# Editing a minibinder against an SRPBCC family protein

The target is an SRPBCC family protein from Bacillales.

Target sequence: MKKWTKTIKINAPIEQVWQYFNGSLKNMQKIMPQVVGHQPIKETEAGVGSIYRQQYQEGKRIEEYDVETIEYKNEEQEKELKVQFTLANLFDITTHYELEKTDSETTTFTYTTINNPLKWYVKPFLLFTNDKVVMKFLERVKHVAESEFTEGGRNRWLREK

Starting binder sequence: SNRDKAKVLMRVLKRILKEDPDTEAEVLRVFLLVIANFAGQGDYDLGADDDDFSFDDDDMIGLLDAAEQYSDLSREQMMKKVNYVEALLNQ

Here is the predicted structure of the unmutated complex.
């Protein structure tokens, strides 16, 4: 089992950041471009227990898996999404997205990923993992959120002319 | 380094084969693909070309897909490739 937890400051409102995790496939693809499908199978009022069928493209291969929501919170000051799925019959994956509003235009984003190998022979390859990919994901979310927030503000200014 | 990573995985594979000589072909294919690529003998792109490379979930999906290139090889043919890469690693 391999677990990473990293935190980054994003200079964008919490609702701007949240749309990439609790929104449309189009918004999700801005931070996860390899996700090519995301369909509801079961939706609950509380969020927890919801199941989405997701397709992930790597080269010519498309993996399909059901993503179950195991923690969910969508409050003004704090948002949370924790999901679990099985990837390629090789890994049980848990991803946990936590957003905390630090002020009206600043969000703290904490990302946790847990990768539990299902095949014994995969375990040696986990010795060569590091947090570089996790940090690149955090930086992509930051970049996309900040860029879209800045562009949104500019567009509003132009409309008010 | 990628070469050092290949040597580590080769040692692991050799231990597996010693303890279970009838190890499944899927296991051999995955190890062979990864070892060969770290040794500079594969055509699978592992991303960075330097010592900073690490595996993530995307890499593992791609490795499974690429390992199917060996699906038509007999166990003898796969072991011949393993031995060839081992020899290169020991140069």
């Amino acid at each position: 089992m391999k677990k990473w937890t990293k935190t980054i400051k994003i200079n964008a409102p919490i609702e701007q950041v949240w749309q990439y995790f609790n929104g449309s496939l189009k918004n999700m693809q801005k931070i996860m471009p390899q996700v090519v499908g995301h369909q509801p199978i079961k939706e609950t009022e509380a969020g927890v227990g919801s199941i989405y069928r997701q397709q992930y493209q790597e080269g010519k291969r498309i993996e399909e898996y059901d993503v179950e929501t195991i923690e969910y919170k969508n409050e003004e000051q704090e948002k949370e999404l924790k999901v679990q799925f099985t990837l390629a019959n090789l890994f049980d994956i848990t991803t946990h997205y936590e957003l905390e509003k630090t002020d009206s235009e600043t969000t703290t984003f904490t990302y946790t990923t847990i990768n539990n190998p299902l095949k014994w022979y995969v375990k040696p390859f986990l010795l060569f993992t590091n947090d570089k990919v996790v940090m690149k994901f955090l930086e992509r979310v930051k970049h996309v959120a900040e860029s879209e927030f800045t562009e949104g503000g500019r567009n509003r200014w132009l409309r008010e002319k | 380094s990628n070469r050092d990573k290949a040597k580590v995985l080769m040692r692991v594979l050799k231990r597996i084969l010693k303890e279970d000589p009838d190890t499944e072909a899927e296991v051999l294919r995955v190890f062979l693909l990864v070892i060969a690529n770290f040794a500079g003998q594969g055509d699978y792109d592992l991303g960075a070309d330097d010592d900073d490379f690490s595996f993530d979930d995307d890499d593992m999906i791609g490795l499974l897909d690429a390992a199917e290139q060996y699906s038509d090889l007999s166990r003898e043919q796969m072991m011949k490739k393993v031995n060839y890469v081992e020899a290169l690693l020991n140069q």

All structures and effects on binding described here come from computational prediction, not from laboratory measurement.

## Candidate 1: D57P

Binder D57, at the start of helix 3, lies against target I93 and hydrogen-bonds to N115. Put simply, D57P is predicted to make this binder stick much more tightly. Proline gives up the hydrogen bond and rests against target F91 and N115. Its rigid ring probably suits the first turn of a helix, and it avoids placing a charge among nonpolar side chains. D57P is carried forward.

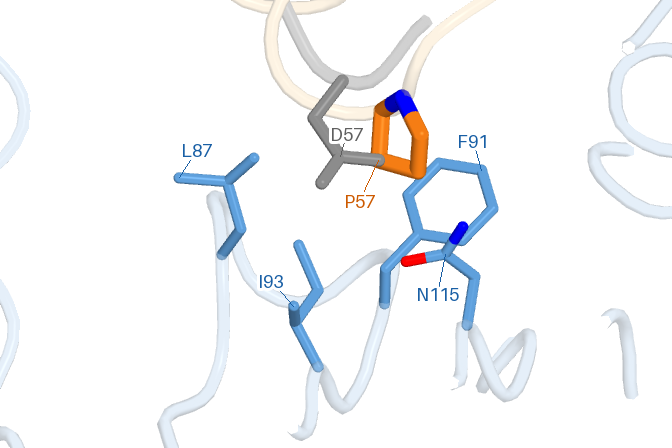
D57P beside target L87, F91, I93 and N115, with the old side chain gray, the new one orange and target residues blue. In every panel, a dashed line is a polar contact in that particular model; the discussion ignores those that don't recur across predictions.

## Candidate 2: I16Y, F31W and P57F

Binder I16 in helix 1 touches target W120 and Y121, F31 in helix 2 touches Y121 and F125, and P57 meets F91 and N115. The binder bearing these edits is expected to stick far worse than the best design so far. F57 reaches target Y56, Y65 and F85, but binder V12 and R15 lose target W120. Three larger rings may be too much to accommodate together.

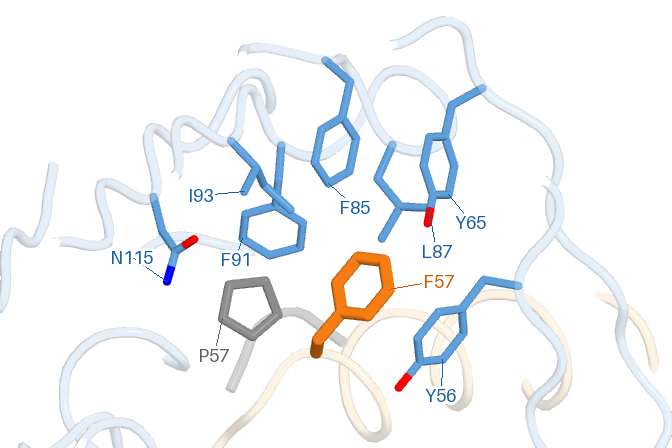
P57F among target Y56, Y65, F85, L87 and I93.

## Candidate 3: F38S

Binder F38, in helix 2, has no consistent contact with the target. For F38S, the predicted call is worse. Serine has none either, and the small contact changes elsewhere offer no clear explanation. The phenylalanine may support the binder's own fold.

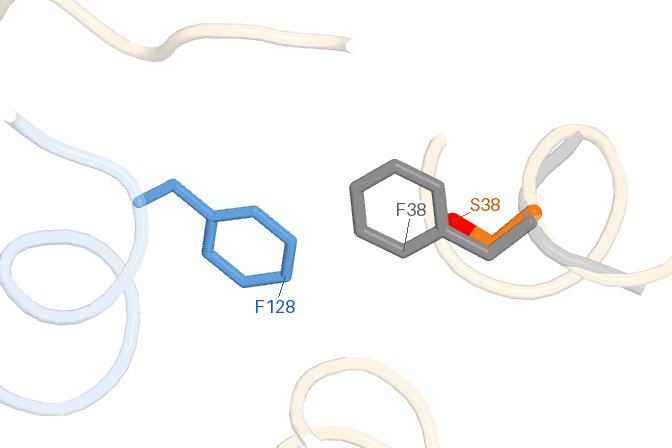
F38S shown with target F128.

## Candidate 4: F31Y, P57N and I61K

Binder F31 contacts target Y121 and F125, P57 contacts F91 and N115, and I61 in helix 3 lies among Y56, E58, R61, E63 and L87. Once these edits are introduced, the modelled binder becomes far weaker. It shifts position, and K61 retains only target E63 and L87. Two polar replacements probably suit this partly nonpolar surface poorly, though no single edit can be blamed.

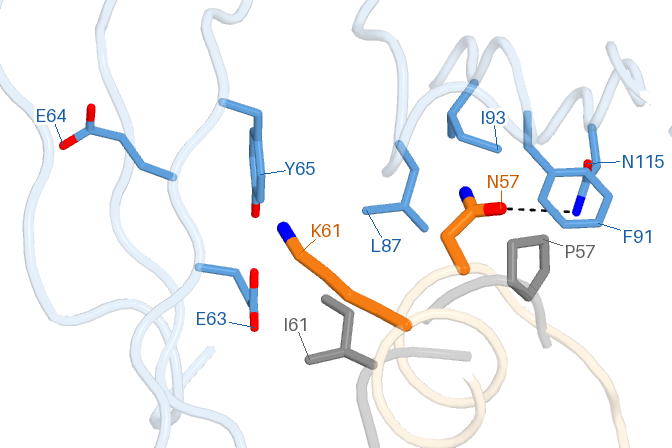
I61K and P57N near target E63, L87, I93 and N115.

## Candidate 5: L64M

Binder L64, in helix 3, leans on target R61. The L64M change is neutral for predicted binding. Methionine keeps that contact and adds target A88, suggesting that either nonpolar side chain serves here. The best design so far still carries only D57P.

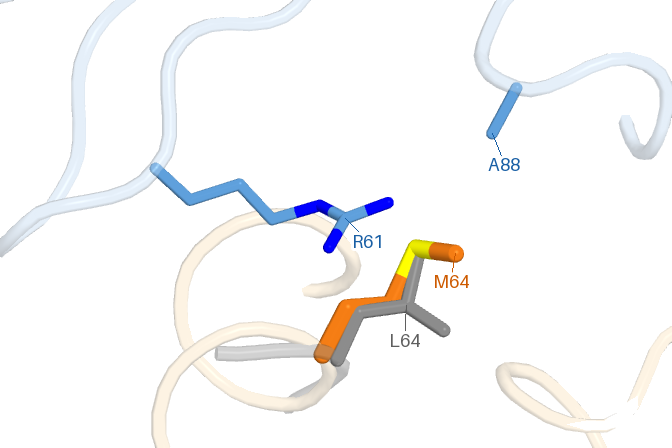
L64M beside target R61 and A88.

## Candidate 6: I16W

Binder I16 sits against target W120 and Y121. Put simply, I16W makes the modelled binder stick much less tightly. Tryptophan touches the same two rings, but binder T23 loses target Y121, and binder D65 loses a hydrogen bond to the target backbone. The added bulk may disturb how the binder seats.

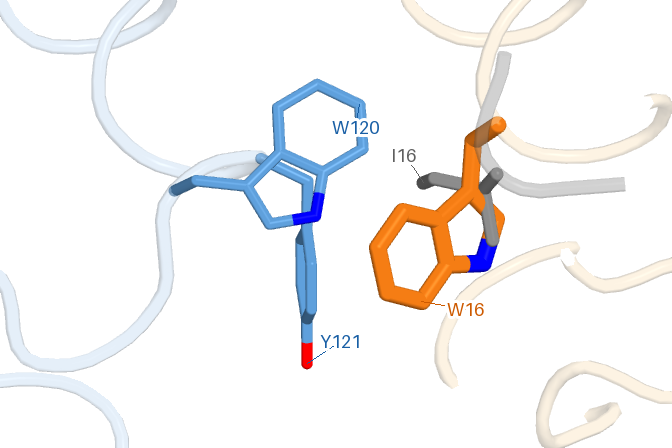
I16W against target W120 and Y121.

## Candidate 7: T23F, V27F and F55Y

Binder T23, in a loop, and V27, in helix 2, both touch target Y121. Binder loop residue F55 contacts target F91, F125 and F128, and its backbone hydrogen-bonds to that of F128. The binder bearing these edits is predicted to stick far worse than the best design so far. It cannot be placed reliably on the target, so its new contacts are unknown. Crowding is plausible, since all three side chains grow.

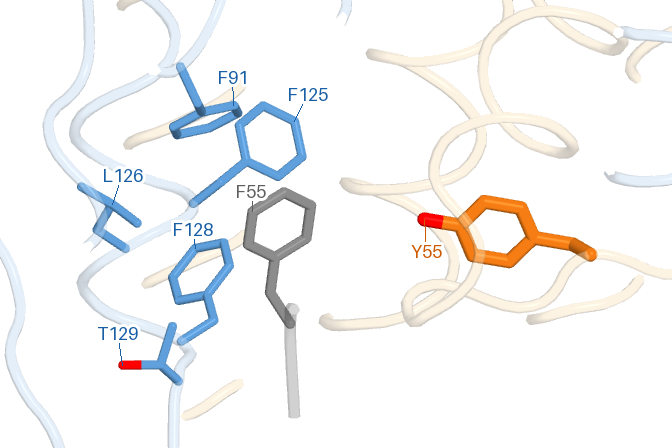
F55Y near target F91, F125 and F128, with the variant laid onto the earlier design's pose.

## Candidate 8: E26D, D56A and D65G

Binder E26 in helix 2 forms a salt bridge with target R61, and loop residue D56 touches V133. Binder D65 in helix 3 hydrogen-bonds to the target backbone at K60 and R61. For these edits, the computed call is worse. D26 and A56 preserve their contacts, whereas G65 only grazes target R61. Losing the D65 hydrogen bonds is a likely cause, although that edit is not isolated.

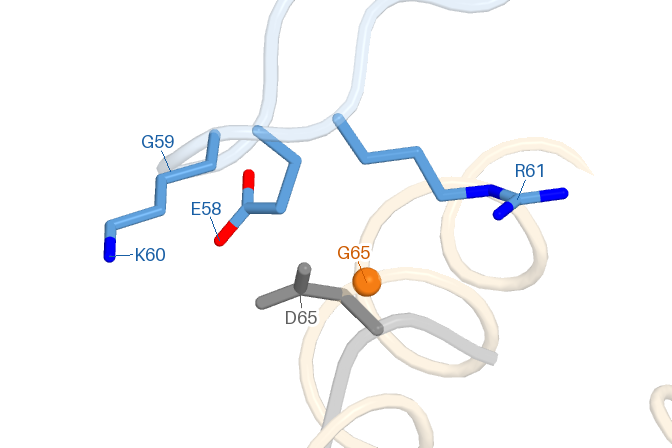
D65G beside target E58, G59, K60 and R61.

## Candidate 9: L9Y

Binder L9, in helix 1, nestles against target F125 and F128. Once L9Y is introduced, the binder is expected to become weaker. Tyrosine keeps both contacts and hydrogen-bonds to the backbone of target P124, but the backbone bond between binder F55 and target F128 disappears. The larger ring may push the partners out of register.

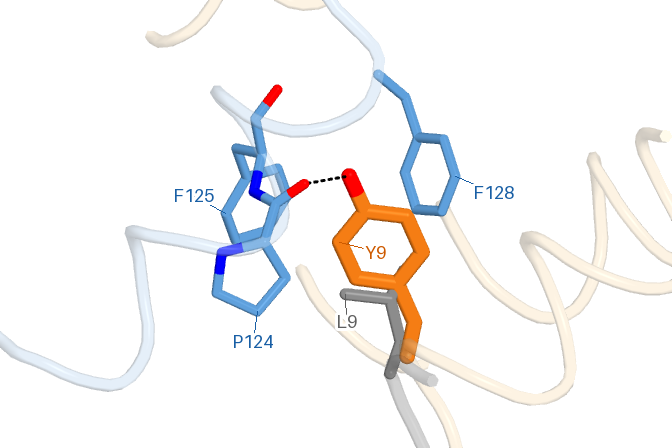
L9Y against target P124, F125 and F128.

## Candidate 10: R15L

Binder R15, in helix 1, lies against target W120. The R15L change hurts predicted binding. Leucine makes no lasting contact, and binder V12 loses target W120 and Y121. Arginine's long, positively charged side chain probably suits the tryptophan ring, which leucine may be too short to reach.

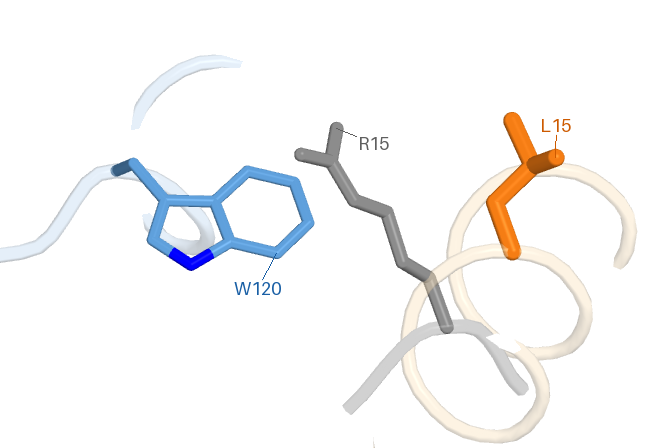
R15L shown with target W120.

## Candidate 11: V27Y, F55D and D58F

Binder V27 touches target Y121, F55 contacts F91, F125 and F128, and D58 in helix 3 only brushes Y56, L87 and I93. Put simply, these edits are predicted to make the binder stick less tightly. Y27 adds target L90, and F58 settles against Y56, Y65, F85 and L87, but D55 turns toward W4 and T129. Losing the aromatic packing of binder F55 may outweigh any gains.

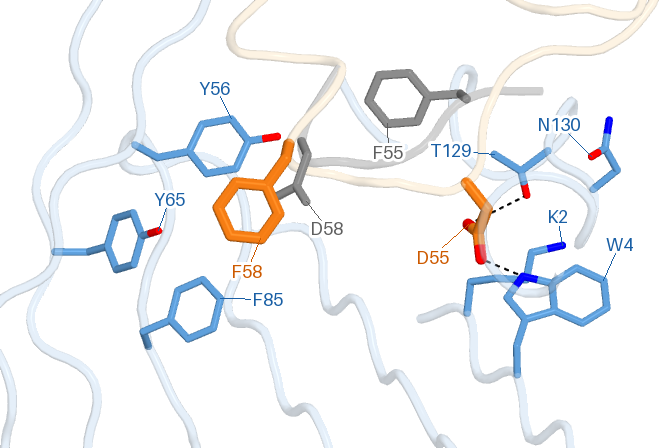
F55D and D58F with target W4, Y56, Y65, F85 and T129.

## Candidate 12: L9W

Binder L9 contacts the rings of target F125 and F128. The binder bearing L9W is computed to stick far worse than the best design so far. Tryptophan adds target P124, yet binder T23 loses target Y121 and binder S54 loses its bond to the backbone of target N130. Together with L9Y, this suggests a space sized for leucine, with a penalty that grows with bulk.

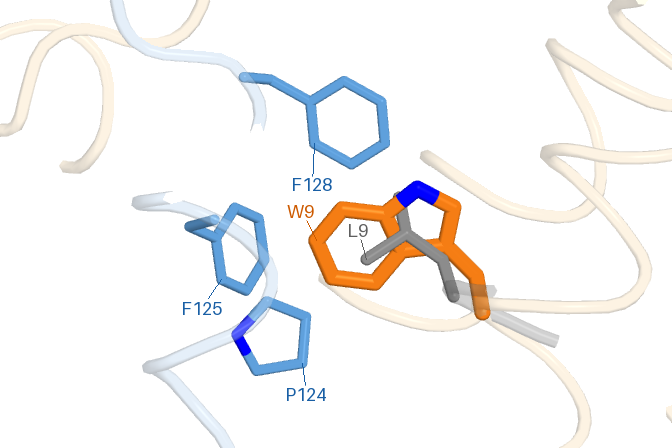
L9W against target P124, F125 and F128.

## Candidate 13: V27I, F31V and S54Y

Binder V27 touches target Y121, F31 spans Y121 and F125, and loop residue S54 hydrogen-bonds to the side chain and backbone of N130. For these edits, the predicted call is worse. I27 keeps target Y121, V31 loses it, and Y54 trades hydrogen bonds for packing against N130, K132 and V133. Either the lost ring or the lost bonds could account for the result.

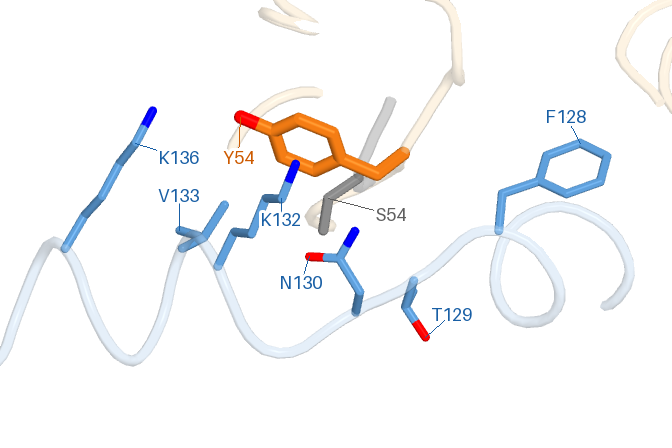
S54Y near target N130, K132 and V133.

## Candidate 14: F31Y, D52L and F55S

Binder F31 meets target Y121 and F125, loop residue D52 forms a salt bridge with K132, and F55 contacts F91, F125 and F128. Once these edits are introduced, the modelled binder becomes weaker. It moves on the target, with Y31 hydrogen-bonding to the backbone of target Y121. L52 loses the salt bridge and S55 the aromatic packing, which together probably loosen the loop's hold.

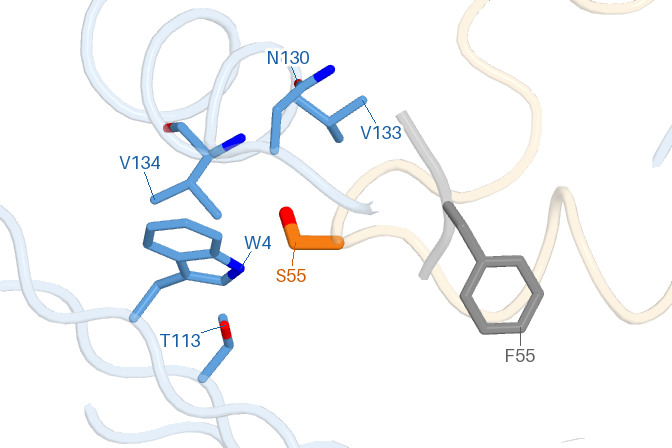
F55S near target W4, N130 and V133, with the old binder laid onto the new pose.

## Candidate 15: F31N

The ring of binder F31 rests against target Y121 and F125. The F31N change greatly hurts predicted binding. No dependable bound arrangement emerges, so contacts cannot be assigned. A small polar amide is presumably a poor substitute for a ring on this aromatic surface.

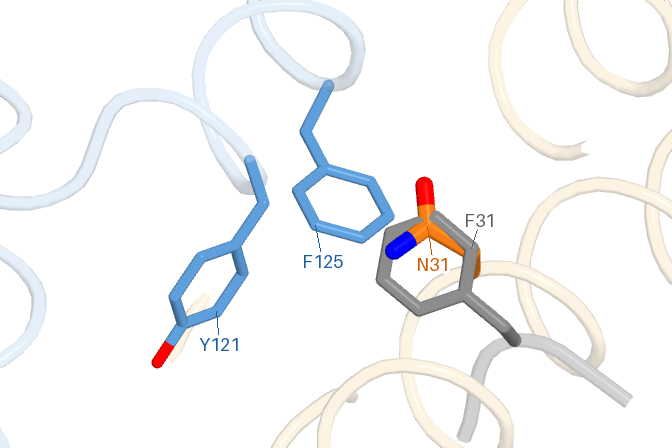
F31N shown with target Y121 and F125.

## Candidate 16: F31Y, D58F and L64M

Binder F31 touches target Y121 and F125, D58 skims Y56, L87 and I93, and L64 contacts R61. Put simply, these edits are predicted to make the binder stick more tightly. Y31 keeps both ring contacts and adds a hydrogen bond to the backbone of target Y121. F58 fits against target Y56, Y65, F85 and L87, while M64 stays on R61.

Because L64M alone is neutral, the gain probably comes from burying F58, from the Y31 hydrogen bond, or from both. Each also appears in less favorable candidates, where accompanying edits may mask a benefit. All three edits are carried forward with D57P.

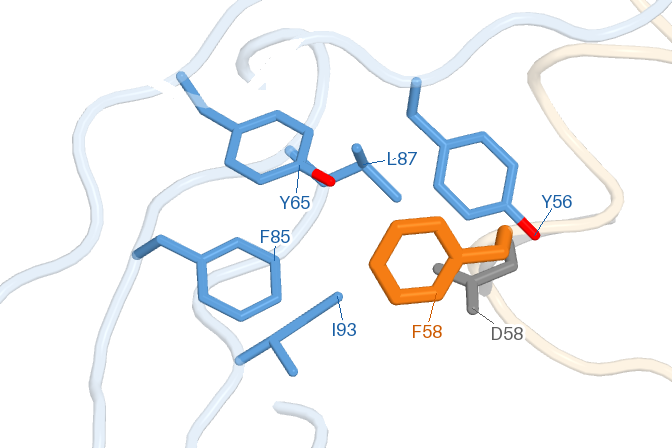
D58F among target Y56, Y65, F85, L87 and I93.

## Candidate 17: D59V

Binder D59, near the start of helix 3, makes no persistent target contact. The binder bearing D59V is expected to stick worse than the best design so far. Valine makes none either, so direct contacts do not explain the result. Aspartate may better stabilize the beginning of the helix, where negative charge is generally favorable.

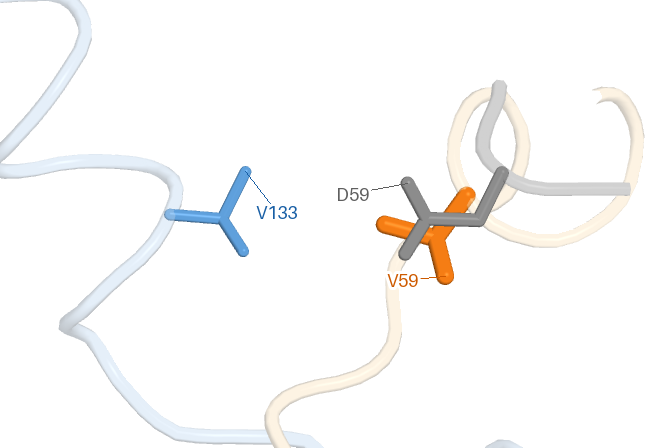
D59V shown with target V133.

## Candidate 18: V27E, F58L and D65I

Binder V27 touches target L90 and Y121, F58 contacts Y56, Y65, F85 and L87, and D65 bonds to the backbone of K60 and R61. For these edits, the computed call is far worse. E27 loses target L90, L58 no longer reaches Y65 or F85, and I65 cannot make the hydrogen bonds. The salt bridge from binder E26 to target R61 also disappears. Several of these losses probably contribute, and none of the edits is kept.

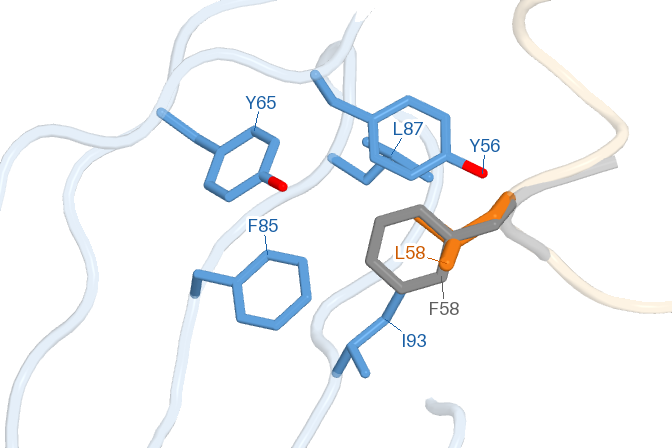
F58L among target Y56, Y65, F85, L87 and I93.

## The final design

Candidate 16 is the best overall. It carries F31Y, D57P, D58F and L64M, and is predicted to bind far better than the starting design.

Final binder sequence: SNRDKAKVLMRVLKRILKEDPDTEAEVLRVYLLVIANFAGQGDYDLGADDDDFSFDPFDMIGLMDAAEQYSDLSREQMMKKVNYVEALLNQ

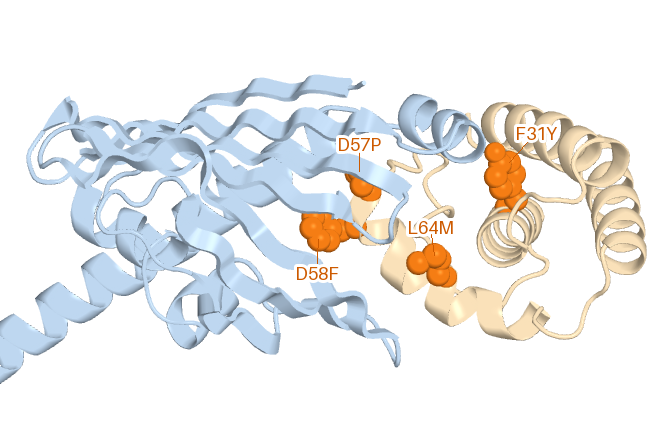
The final complex, with the target pale blue, the binder pale orange and the side chains changed by F31Y, D57P, D58F and L64M as orange spheres.

## What this target wants from a binder

The predictions favor close nonpolar packing on two target surfaces. On the helical stretch bearing W120, Y121, F125 and F128, they favor medium aliphatic side chains at binder positions 9 and 16, arginine over leucine at 15, and phenylalanine or tyrosine at 31. On the target strands bearing Y56, Y65, F85, L87 and F91, they favor proline at binder position 57, the only gain traced to a single edit. Binder F58 and I61 also suit this surface, on evidence from combined edits.

Combined edits likewise favor keeping binder F55, which links the two surfaces, and the surrounding polar contacts: binder D52 with target K132, S54 with target N130, and D65 with the target backbone at K60 and R61. Binder position 64 accepts leucine or methionine.

The predictions disfavor large rings at binder positions 9 and 16, asparagine at 31, and the replacements tried at F38 and D59, even though neither residue consistently touches the target. Extra contacts appear to help only when they leave the rest of the interface well seated.